Scientist: The target is a HicB family antitoxin from a type II toxin-antitoxin system, found in unclassified Nitrospira; our sequence may be one domain of it. The site poses a mixed problem. Greasy strand residues lie beside a helix rich in lysine and arginine, with a few acids in between. A binder has to bury the first, pair with the second and avoid clashing with the third. The starting point is an antibody Fv, with heavy chain HC and light chain LC, each numbered sequentially.

Target sequence: MNIMTLGNVQAQIVFDQDAELFRGEILGLTGSADCYGKTVDALKREFKKSLQIYLDECTRRAIAPYQ

Starting antibody: VH: QVQLPESGPRLVKPSETLSLTCSVSGESTSNEDYYWTWIRQHPGKGLEWIGNIDYDEFIIYSPSLKTRLTISIDTSKNQFYLRLNSATAADTAVYYCARLRETDDPDVARNPGVDVWGQGTTVTVSS VL: DIVMTQSPLSLPVTPGEPASISCRSSQSVLHSNGNNYLDWYLQKPGQSPQLLIYLASNRLSGVPDRFSGSGSGTYFTLKISRVEAEDVGVYYCMQRRVLPYTFGQGTKVEIK

Structure prediction before any mutation:
Amino acid sequence: MNIMTLGNVQAQIVFDQDAELFRGEILGLTGSADCYGKTVDALKREFKKSLQIYLDECTRRAIAPYQ
Amino acid sequence: QVQLPESGPRLVKPSETLSLTCSVSGESTSNEDYYWTWIRQHPGKGLEWIGNIDYDEFIIYSPSLKTRLTISIDTSKNQFYLRLNSATAADTAVYYCARLRETDDPDVARNPGVDVWGQGTTVTVSS
Amino acid sequence: DIVMTQSPLSLPVTPGEPASISCRSSQSVLHSNGNNYLDWYLQKPGQSPQLLIYLASNRLSGVPDRFSGSGSGTYFTLKISRVEAEDVGVYYCMQRRVLPYTFGQGTKVEIK
């Protein structure tokens, strides 16, 4: 299973053959977040976006984002 | 011309860390268009993609090495690096750094793939 | 993982004659954007690999036009219209449609 990282944050990558999509599940979060992309470059953008949305929500709710 | 010389120790003892540097010239590692890539070639002539890193420190690791593998980049030095912990004889290979161009834009001219390779450096893991 | 299978593994050739190498993938490398994420490389003796053909059929600038690539989905062919002595080496196909990126086992082309 492929791992992608951005800074200290890791995500597992799975390619869904039927959907023709890369799926990333972001690891080590107190909650959950995932991302999807048709290309690796698109997956990178969606990873950054999903992580930022998750972190902003945690800040707004005063929740520690990482386990 | 873009050049990607690899450097580092050529002999590594089992259980030690394999460390390599790729020094990029003729192209900036800050360029958003490129992924900087490690590929190795085993003595049986098999090529194996190891992982990519870009200017943003976005990294993708091969599943076969992920627990032992660290790829990093220093855009100020125009270099990127490979560290492979707990080396074994199976890690004996020629190691290449390379440039990958692959974008979300489907235009073929923007997606030539691995278009520049380093000369390769042989790393032997031997007790 | 997508397994890339090349045929033949060894290809002795006579200079001036055509040569053909096939590459079959265990899953389609065709993207919905219309591109086949399949590249061809030549590794000449003592050298690193060099890109010849990208996205199935696009010749890299500077590659002689005697090299051509074709195919779609799971079956691809590299053709050399007239083999020259400088064309000897090991030819690899590679897919970059899905992770991990994977290579064929290589086809050794040599003068007989």

Colleague: One caution first: every structure here is a computer model, and every effect we discuss comes from how a prediction rates the interface, not from an experiment. Whether any of these designs really binds is unknown.

In the starting model, HC Asp54 and Asp56 pair with target Lys44, and Asp56 also reaches Lys48. HC Phe58 covers Met4, Lys44 and Phe47. LC Leu99 sits among Ile13, Phe22 and Val40. That design is our first baseline.

Scientist: Round 1 makes three HC substitutions: Tyr35 to Trp in CDR-H1, with Ile59 to Val and Ile60 to Val in CDR-H2. Is this set likely to make the binder stickier toward the target?

Colleague: No, it is predicted to be far less sticky, so the baseline stays. Before the change, Tyr35 hydrogen-bonds to target Asp41, Ile59 makes a backbone-to-backbone bond with Thr5, and Ile60 rests against Val40. The variant's model is too uncertain to show what replaces them. Trp lacks Tyr's hydroxyl, so losing the Asp41 bond may contribute, but the three changes can't be separated.

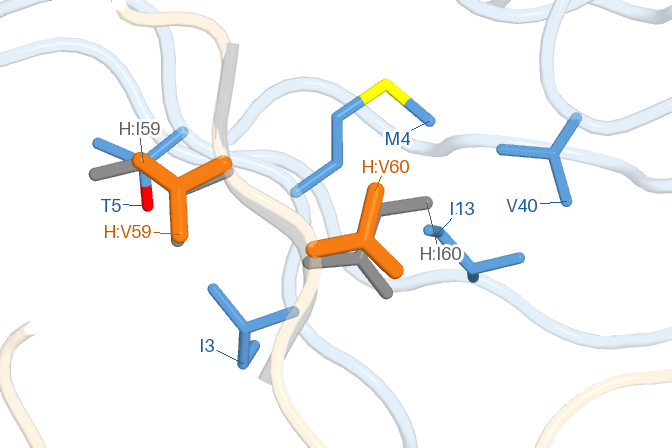
HC Ile60 to Val and Ile59 to Val near target Ile3, Met4, Thr5, Ile13 and Val40; old side chains are gray, new ones orange and target residues blue. Dashes in these pictures mark polar contacts in a single prediction; the description keeps to bonds found in a majority of the models.

Scientist: Round 2 turns to the light chain: Ser32 to Lys in CDR-L1 and Arg97 to Asp in CDR-L3. Is the pair a favourable change for binding the target?

Colleague: Unfavourable, by the prediction, and the baseline is kept. Arg97 packs against target Phe15 and forms a salt bridge with Glu20, while Ser32 only comes near Glu20 and Lys38. The new pose can't be trusted in detail. Still, Asp97 would put a negative charge where Arg97 met a negative partner, which probably hurts.

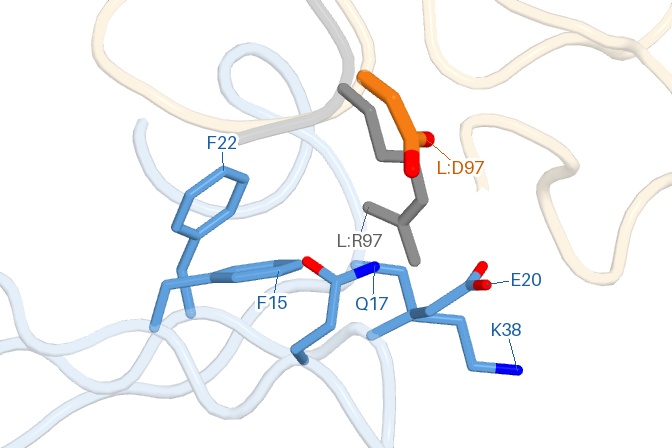
LC Arg97 to Asp, with target Phe15, Gln17, Glu20, Phe22 and Lys38.

Scientist: Round 3 rewrites three neighbours in CDR-L3: LC Val98 to Thr, Leu99 to Phe and Pro100 to Ser. Suppose they were present. Would this become a poorer binder?

Colleague: Yes, a much poorer one is predicted, and nothing carries forward. Val98 packs on target Phe15. Leu99 covers Ile13, Phe22 and Val40, and its backbone bonds to Asn2. Pro100 has only slight contact with Asn2. The variant gives no reliable contacts to compare. Thr is more polar than Val, which may suit Phe15 less well, but the blame is shared among three changes.

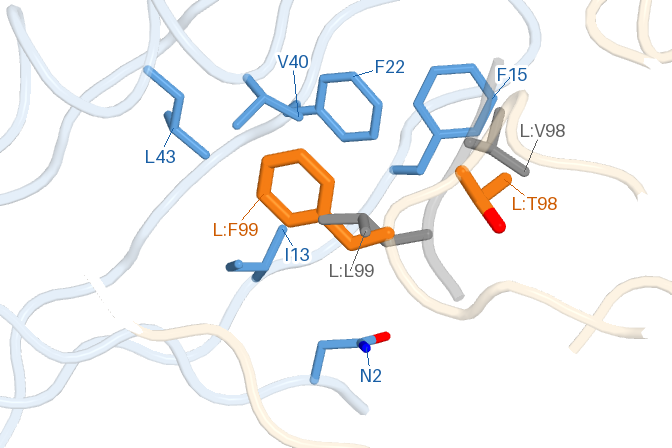
LC Leu99 to Phe and Val98 to Thr beside target Asn2, Ile13, Phe15, Phe22, Val40 and Leu43.

Scientist: Round 4 combines HC Ile59 to Met in CDR-H2 with LC Leu99 to Phe and LC Pro100 to Ala in CDR-L3. Is that variant worth pursuing for binding?

Colleague: Not on this prediction: it is expected to bind far worse, and the baseline holds. The contacts at stake are the Ile59 backbone bond to target Thr5, the greasy patch under Leu99, and Pro100's light touch on Asn2. The model doesn't settle into a believable arrangement, so the contacts can't say which substitution does the damage.

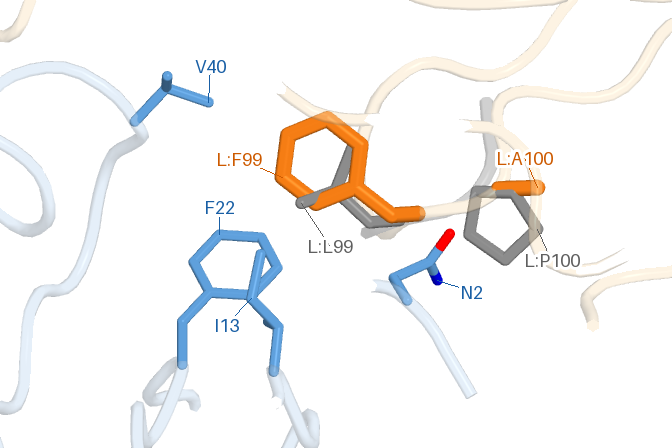
LC Leu99 to Phe and Pro100 to Ala near target Asn2, Ile13, Phe22 and Val40.

Scientist: Round 5 is HC Phe58 to Trp in CDR-H2 with LC His31 to Asp in CDR-L1. Does it outperform the baseline?

Colleague: Yes, it is predicted to outperform, and both substitutions join the baseline. Phe58 packs on target Met4, Lys44 and Phe47; Trp58 keeps all three and adds Leu6 and Val40. The larger aromatic surface is a likely contributor. LC His31 gives up a side-chain bond to the backbone of Lys38, and Asp31 merely sits near Glu20, so its contacts offer no obvious benefit. The pair was tested together, though.

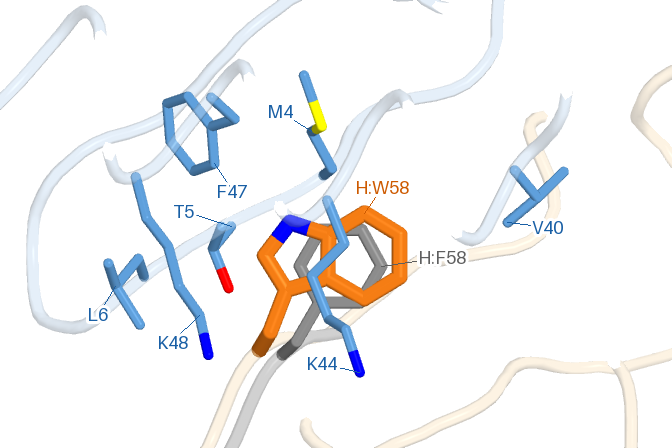
HC Phe58 to Trp, with target Met4, Thr5, Leu6, Val40, Lys44, Phe47 and Lys48.

Scientist: Round 6 adds HC Glu57 to Val in CDR-H2 and LC Tyr101 to Trp in CDR-L3. Does that make the binder stickier?

Colleague: No, much less sticky according to the prediction, so the round 5 design remains the baseline. Glu57 only brushes target Thr5, Leu6 and Gly7, and Tyr101 does little more with Val40. With such slight contacts beforehand and no dependable pose afterwards, the size of the drop goes unexplained.

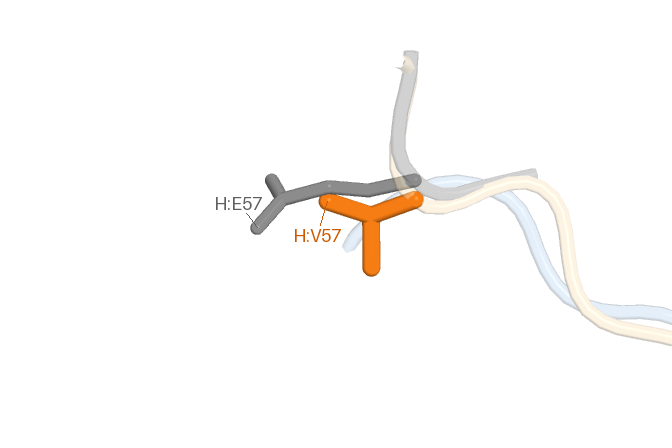
HC Glu57 to Val; no target residue is close enough to be drawn.

Scientist: Round 7 takes HC Tyr35 to Trp in CDR-H1, HC Asp104 to Asn in CDR-H3 and LC Tyr101 to Gly in CDR-L3. Favourable or not?

Colleague: Strongly unfavourable, as predicted, and the baseline is unchanged. Tyr35 now bonds to target Asp41 and Lys44. Asp104 bonds to Thr39 and forms a salt bridge with Arg45, despite lying close to the like-charged Asp41. The variant's own contacts are unreadable, but Asn carries no charge to pair with Arg45, which plausibly costs something. Three changes still share the result.

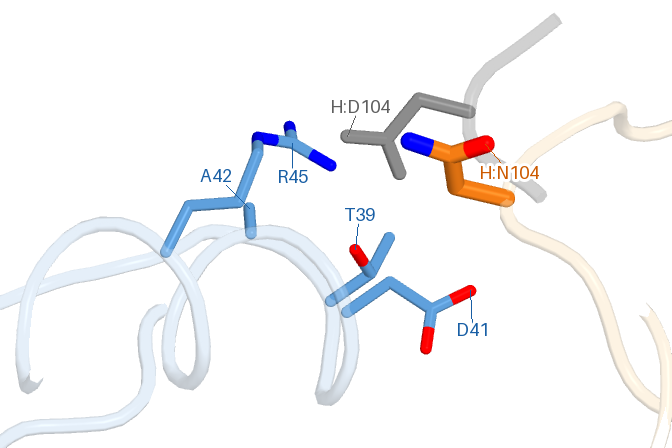
HC Asp104 to Asn beside target Thr39, Asp41, Ala42 and Arg45.

Scientist: Round 8 puts HC Trp58 back to Phe, changes HC Ile59 to Thr, both in CDR-H2, and makes LC Leu99 to Phe in CDR-L3. Would this be a poorer binder?

Colleague: Yes, a poorer one is predicted, and the three are dropped. Trp58 spans target Met4, Leu6, Val40, Lys44 and Phe47, and the smaller Phe probably covers less of that. The variant's pose is too unsure to confirm it, or to separate Phe58 from its two companions.

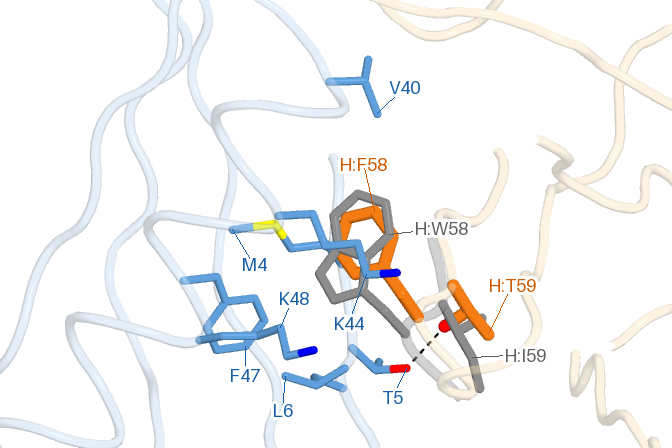
HC Trp58 to Phe and Ile59 to Thr near target Met4, Thr5, Leu6, Val40, Lys44, Phe47 and Lys48.

Scientist: Round 9 is HC Asp56 to Glu and HC Ile60 to Val in CDR-H2, plus LC Leu99 to Phe in CDR-L3. Is it worth pursuing?

Colleague: Yes, it is predicted to bind better, and all three enter the baseline. Glu56 keeps the salt bridge with target Lys48. Val60 packs on Ile13, where Ile60 had only glancing contacts. LC Phe99 holds everything Leu99 held: the backbone bond to Asn2, and packing on Asn2, Ile13, Phe22 and Val40. A large greasy side chain seems to suit that pocket. So Phe99 need not be what sank rounds 3, 4 and 8. The gain comes despite losing two LC links to Glu20, from Ser32 and Arg97, and no single change can claim it.

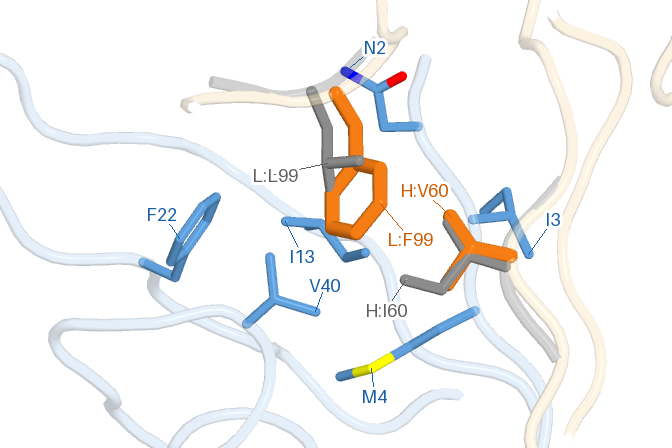
LC Leu99 to Phe and HC Ile60 to Val, with target Asn2, Ile3, Met4, Ile13, Phe22 and Val40.

Scientist: Round 10 stays in CDR-H3: HC Val108 to Glu, Ala109 to Thr and Pro112 to Phe. Does this variant outperform the baseline?

Colleague: Yes, the prediction has it outperforming, and all three are carried forward. Yet none of these residues holds a steady target contact, before or after. Elsewhere, the HC Asp104 backbone gains a bond to target Asp41 and LC Val98 reaches Phe22, while HC Tyr35 stops packing on Lys44 and HC Lys66 on Ile3. That mixed exchange doesn't explain the improvement.

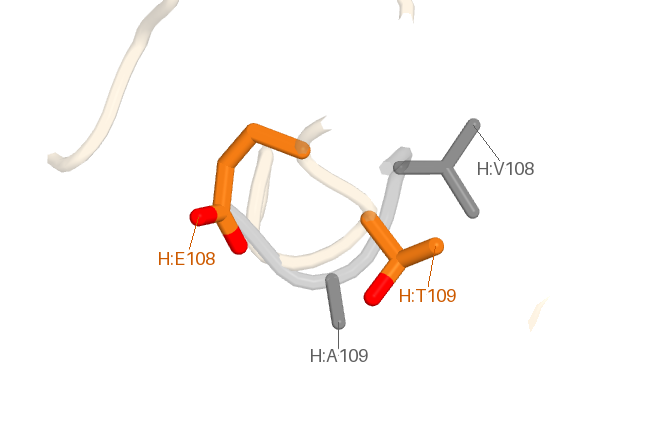
HC Val108 to Glu and Ala109 to Thr, with the old binder laid onto the new pose; no target residue is close enough to be drawn.

Scientist: Round 11 tries HC Ile59 to Glu and Tyr61 to Gly in CDR-H2, with HC Asp104 to Pro in CDR-H3. Is the binder likely to be stickier?

Colleague: No, far less sticky is the prediction, and the round 10 baseline stands. Glu59 still makes the backbone bond to target Thr5, but Gly61 loses Tyr61's backbone bond to Ile3. Pro104 keeps packing on Asp41 while losing the Thr39 bond and the Arg45 salt bridge. Removing the charge that faces Arg45 is a reasonable suspect, though not an isolated one.

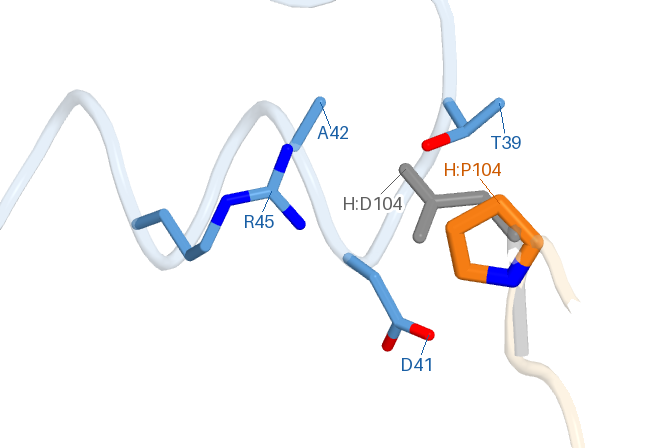
HC Asp104 to Pro, with target Thr39, Asp41, Ala42 and Arg45.

Scientist: Round 12 reverses two CDR-H2 changes, HC Glu56 to Asp and Trp58 to Phe, and adds LC Pro100 to Ala in CDR-L3. Is that favourable?

Colleague: No, very unfavourable by prediction, and the baseline keeps Glu56, Trp58 and Pro100. Asp56 still pairs with target Lys44 and Lys48, and Ala100 stays near Asn2 much as Pro100 did. Phe58, however, loses Leu6 and Val40. The smaller ring system is the likeliest culprit, in line with round 5, but it isn't tested alone here either.

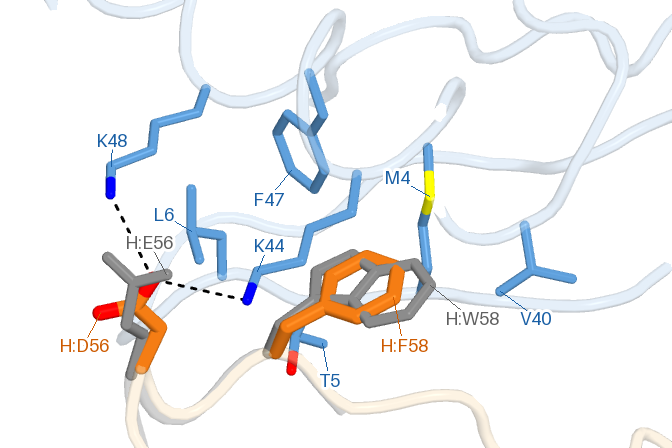
HC Trp58 to Phe and Glu56 to Asp beside target Met4, Thr5, Leu6, Val40, Lys44, Phe47 and Lys48.

Scientist: Round 13 has HC Asp54 to Glu and Ile59 to Lys in CDR-H2, with LC Phe99 to Arg in CDR-L3. Would the binder become poorer?

Colleague: Yes, much poorer in the prediction, and none is kept. Asp54 has a salt bridge with target Lys44, and Glu would preserve that charge. Phe99 lies against Ile13, Phe22 and Val40, where a charged Arg is probably unwelcome. The pose is unreliable, so that remains an inference about one of three changes.

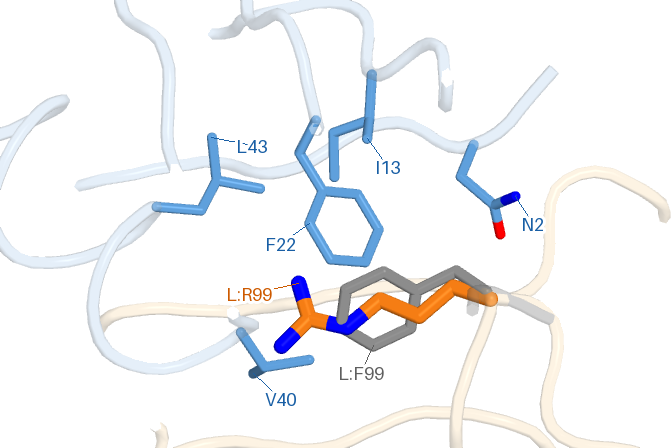
LC Phe99 to Arg, laid onto the earlier design's pose, with target Asn2, Ile13, Phe22, Val40 and Leu43.

Scientist: Round 14 pairs HC Asp104 to Leu in CDR-H3 with LC Pro100 to Ala in CDR-L3. Worth pursuing?

Colleague: No, it is predicted to bind far worse, so the baseline stays put. Leu104 has no steady target contact, whereas Asp104 bonds to Thr39 and Asp41 and pairs with Arg45. Ala100 keeps the same faint contact with Asn2. Losing the acid opposite Arg45 is the more plausible cause, and new HC Val60 and Lys66 contacts don't make up for it.

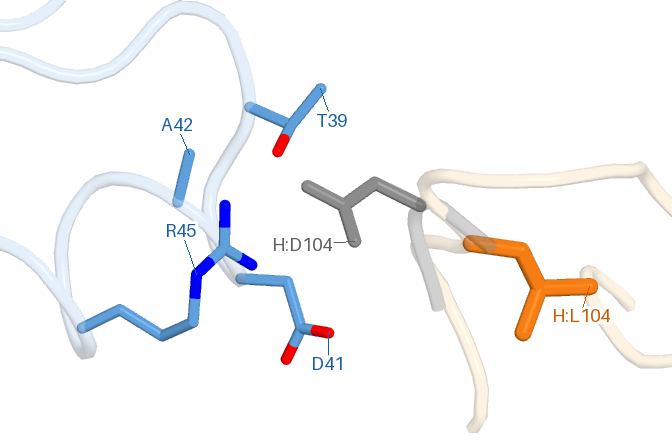
HC Asp104 to Leu near target Thr39, Asp41, Ala42 and Arg45.

Scientist: Round 15 sets HC Val60 back to Ile in CDR-H2, and changes LC Tyr37 to Pro in CDR-L1 and LC Phe99 to Ile in CDR-L3. Does it outperform the baseline?

Colleague: No, it is predicted to underperform badly, and the baseline is retained. Ile99 still packs on target Asn2 and Val40 but loses Ile13, Phe22 and the backbone bond to Asn2. That shrunken contact may well matter. Ile60 has only weak contacts, as Val60 did, and residue 37 has no steady one in either form, so the contacts can't rule out an indirect effect from Pro37.

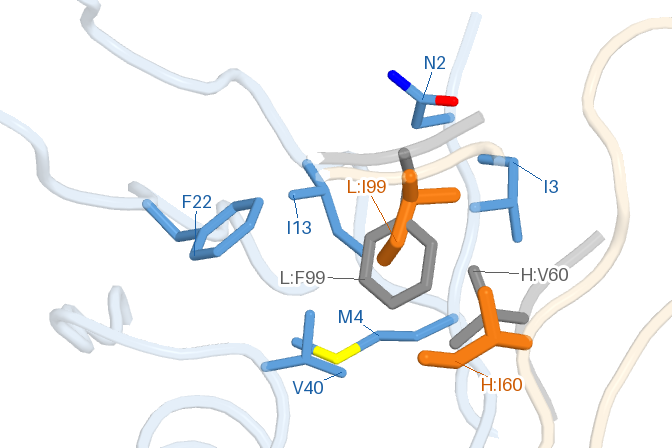
LC Phe99 to Ile and HC Val60 to Ile, with target Asn2, Ile3, Met4, Ile13, Phe22 and Val40.

Scientist: Round 16 is HC Asn111 to Gly in CDR-H3, LC Val29 to Leu in CDR-L1 and LC Pro100 to Ala in CDR-L3. Is it likely to be stickier?

Colleague: Yes, stickier is the prediction, and all three become part of the baseline. HC 111 and LC 29 have no steady target contact in either version, and Ala100 touches Asn2 as lightly as Pro100. Around them, HC Glu56 now packs on target Lys44, Trp58 reaches Leu43, and the Lys66 side chain bonds to the backbone of Met1. HC Asp104 loses its backbone bond to Asp41. Why these substitutions bring that about isn't clear from the contacts.

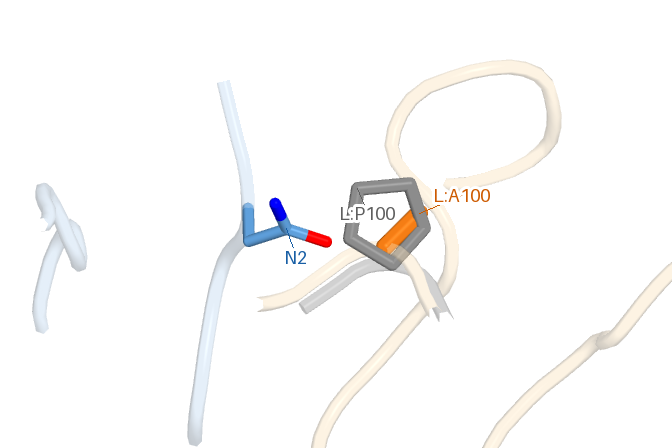
LC Pro100 to Ala, with target Asn2.

Scientist: Round 17 changes HC Tyr61 to Glu in CDR-H2, and HC Glu102 to Arg and Thr103 to His in CDR-H3. Is this favourable for binding?

Colleague: No, the prediction is heavily unfavourable, and the baseline is unaltered. Glu61 loses the backbone bond to target Ile3. Glu102 packs on Val40, but Arg102 ends up close to Lys44, where two positive charges should repel. His103 gains a backbone bond to Asp41, which evidently isn't enough. The three effects can't be divided.

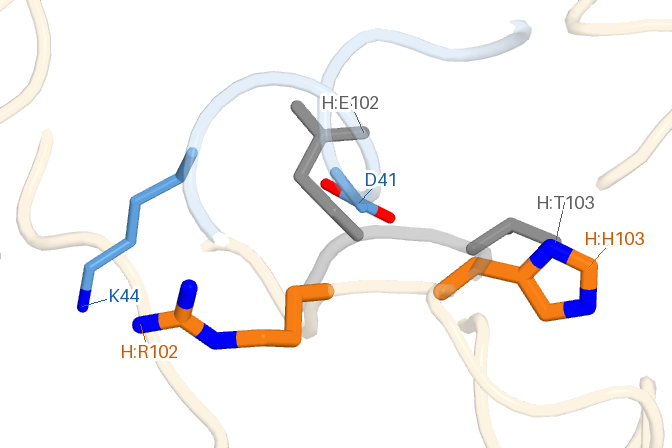
HC Glu102 to Arg and Thr103 to His, with the old binder laid onto the new pose, and target Asp41 and Lys44.

Scientist: So which design stands as the best, and how does it compare with the start?

Colleague: The round 16 design, predicted to be far better than the starting antibody, with a confidently modelled interface.

Final design: VH: QVQLPESGPRLVKPSETLSLTCSVSGESTSNEDYYWTWIRQHPGKGLEWIGNIDYEEWIVYSPSLKTRLTISIDTSKNQFYLRLNSATAADTAVYYCARLRETDDPDETRGFGVDVWGQGTTVTVSS VL: DIVMTQSPLSLPVTPGEPASISCRSSQSLLDSNGNNYLDWYLQKPGQSPQLLIYLASNRLSGVPDRFSGSGSGTYFTLKISRVEAEDVGVYYCMQRRVFAYTFGQGTKVEIK

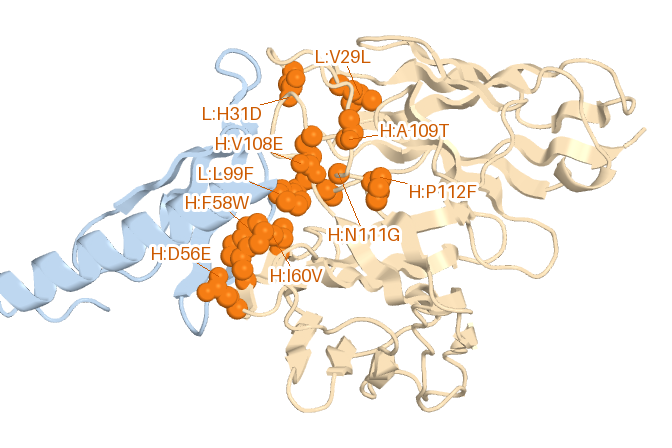
The whole final complex, with the target pale blue, the binder pale orange and the side chains that differ from the start as orange spheres.

Scientist: What does this target want from a binder, then?

Colleague: The predictions favour a broad aromatic at HC 58, where Trp spans the greasy strand residues and the helix; both rounds that returned it to Phe lose, though in company. They favour acids at HC 54 and 56 facing Lys44 and Lys48, and Asp at HC 104 facing Arg45. Asn, Pro and Leu at 104 all appear in heavily losing rounds.

On the light chain, position 99 wants a large greasy side chain. Leu and Phe both work there, while Arg and Ile sit in losing sets. Arg97 suits Glu20, and an acid there looks like a poor idea.

HC Ile59 and Tyr61 hold the strand through backbone bonds to Thr5 and Ile3. Every replacement tried at either falls in a losing round, so leaving them alone is the cautious choice, even though the contacts don't fully say why. The same goes for HC Tyr35, where Trp fails twice. Avoid adding positive charge near Lys44, as Arg at HC 102 does.

Finally, judge a substitution by more than one round. LC Ala100 appears in three losing sets before a winning one, so its companions matter. And the gains from HC 108, 109, 111 and 112, which don't steadily touch the target, are predictions without a contact-based explanation.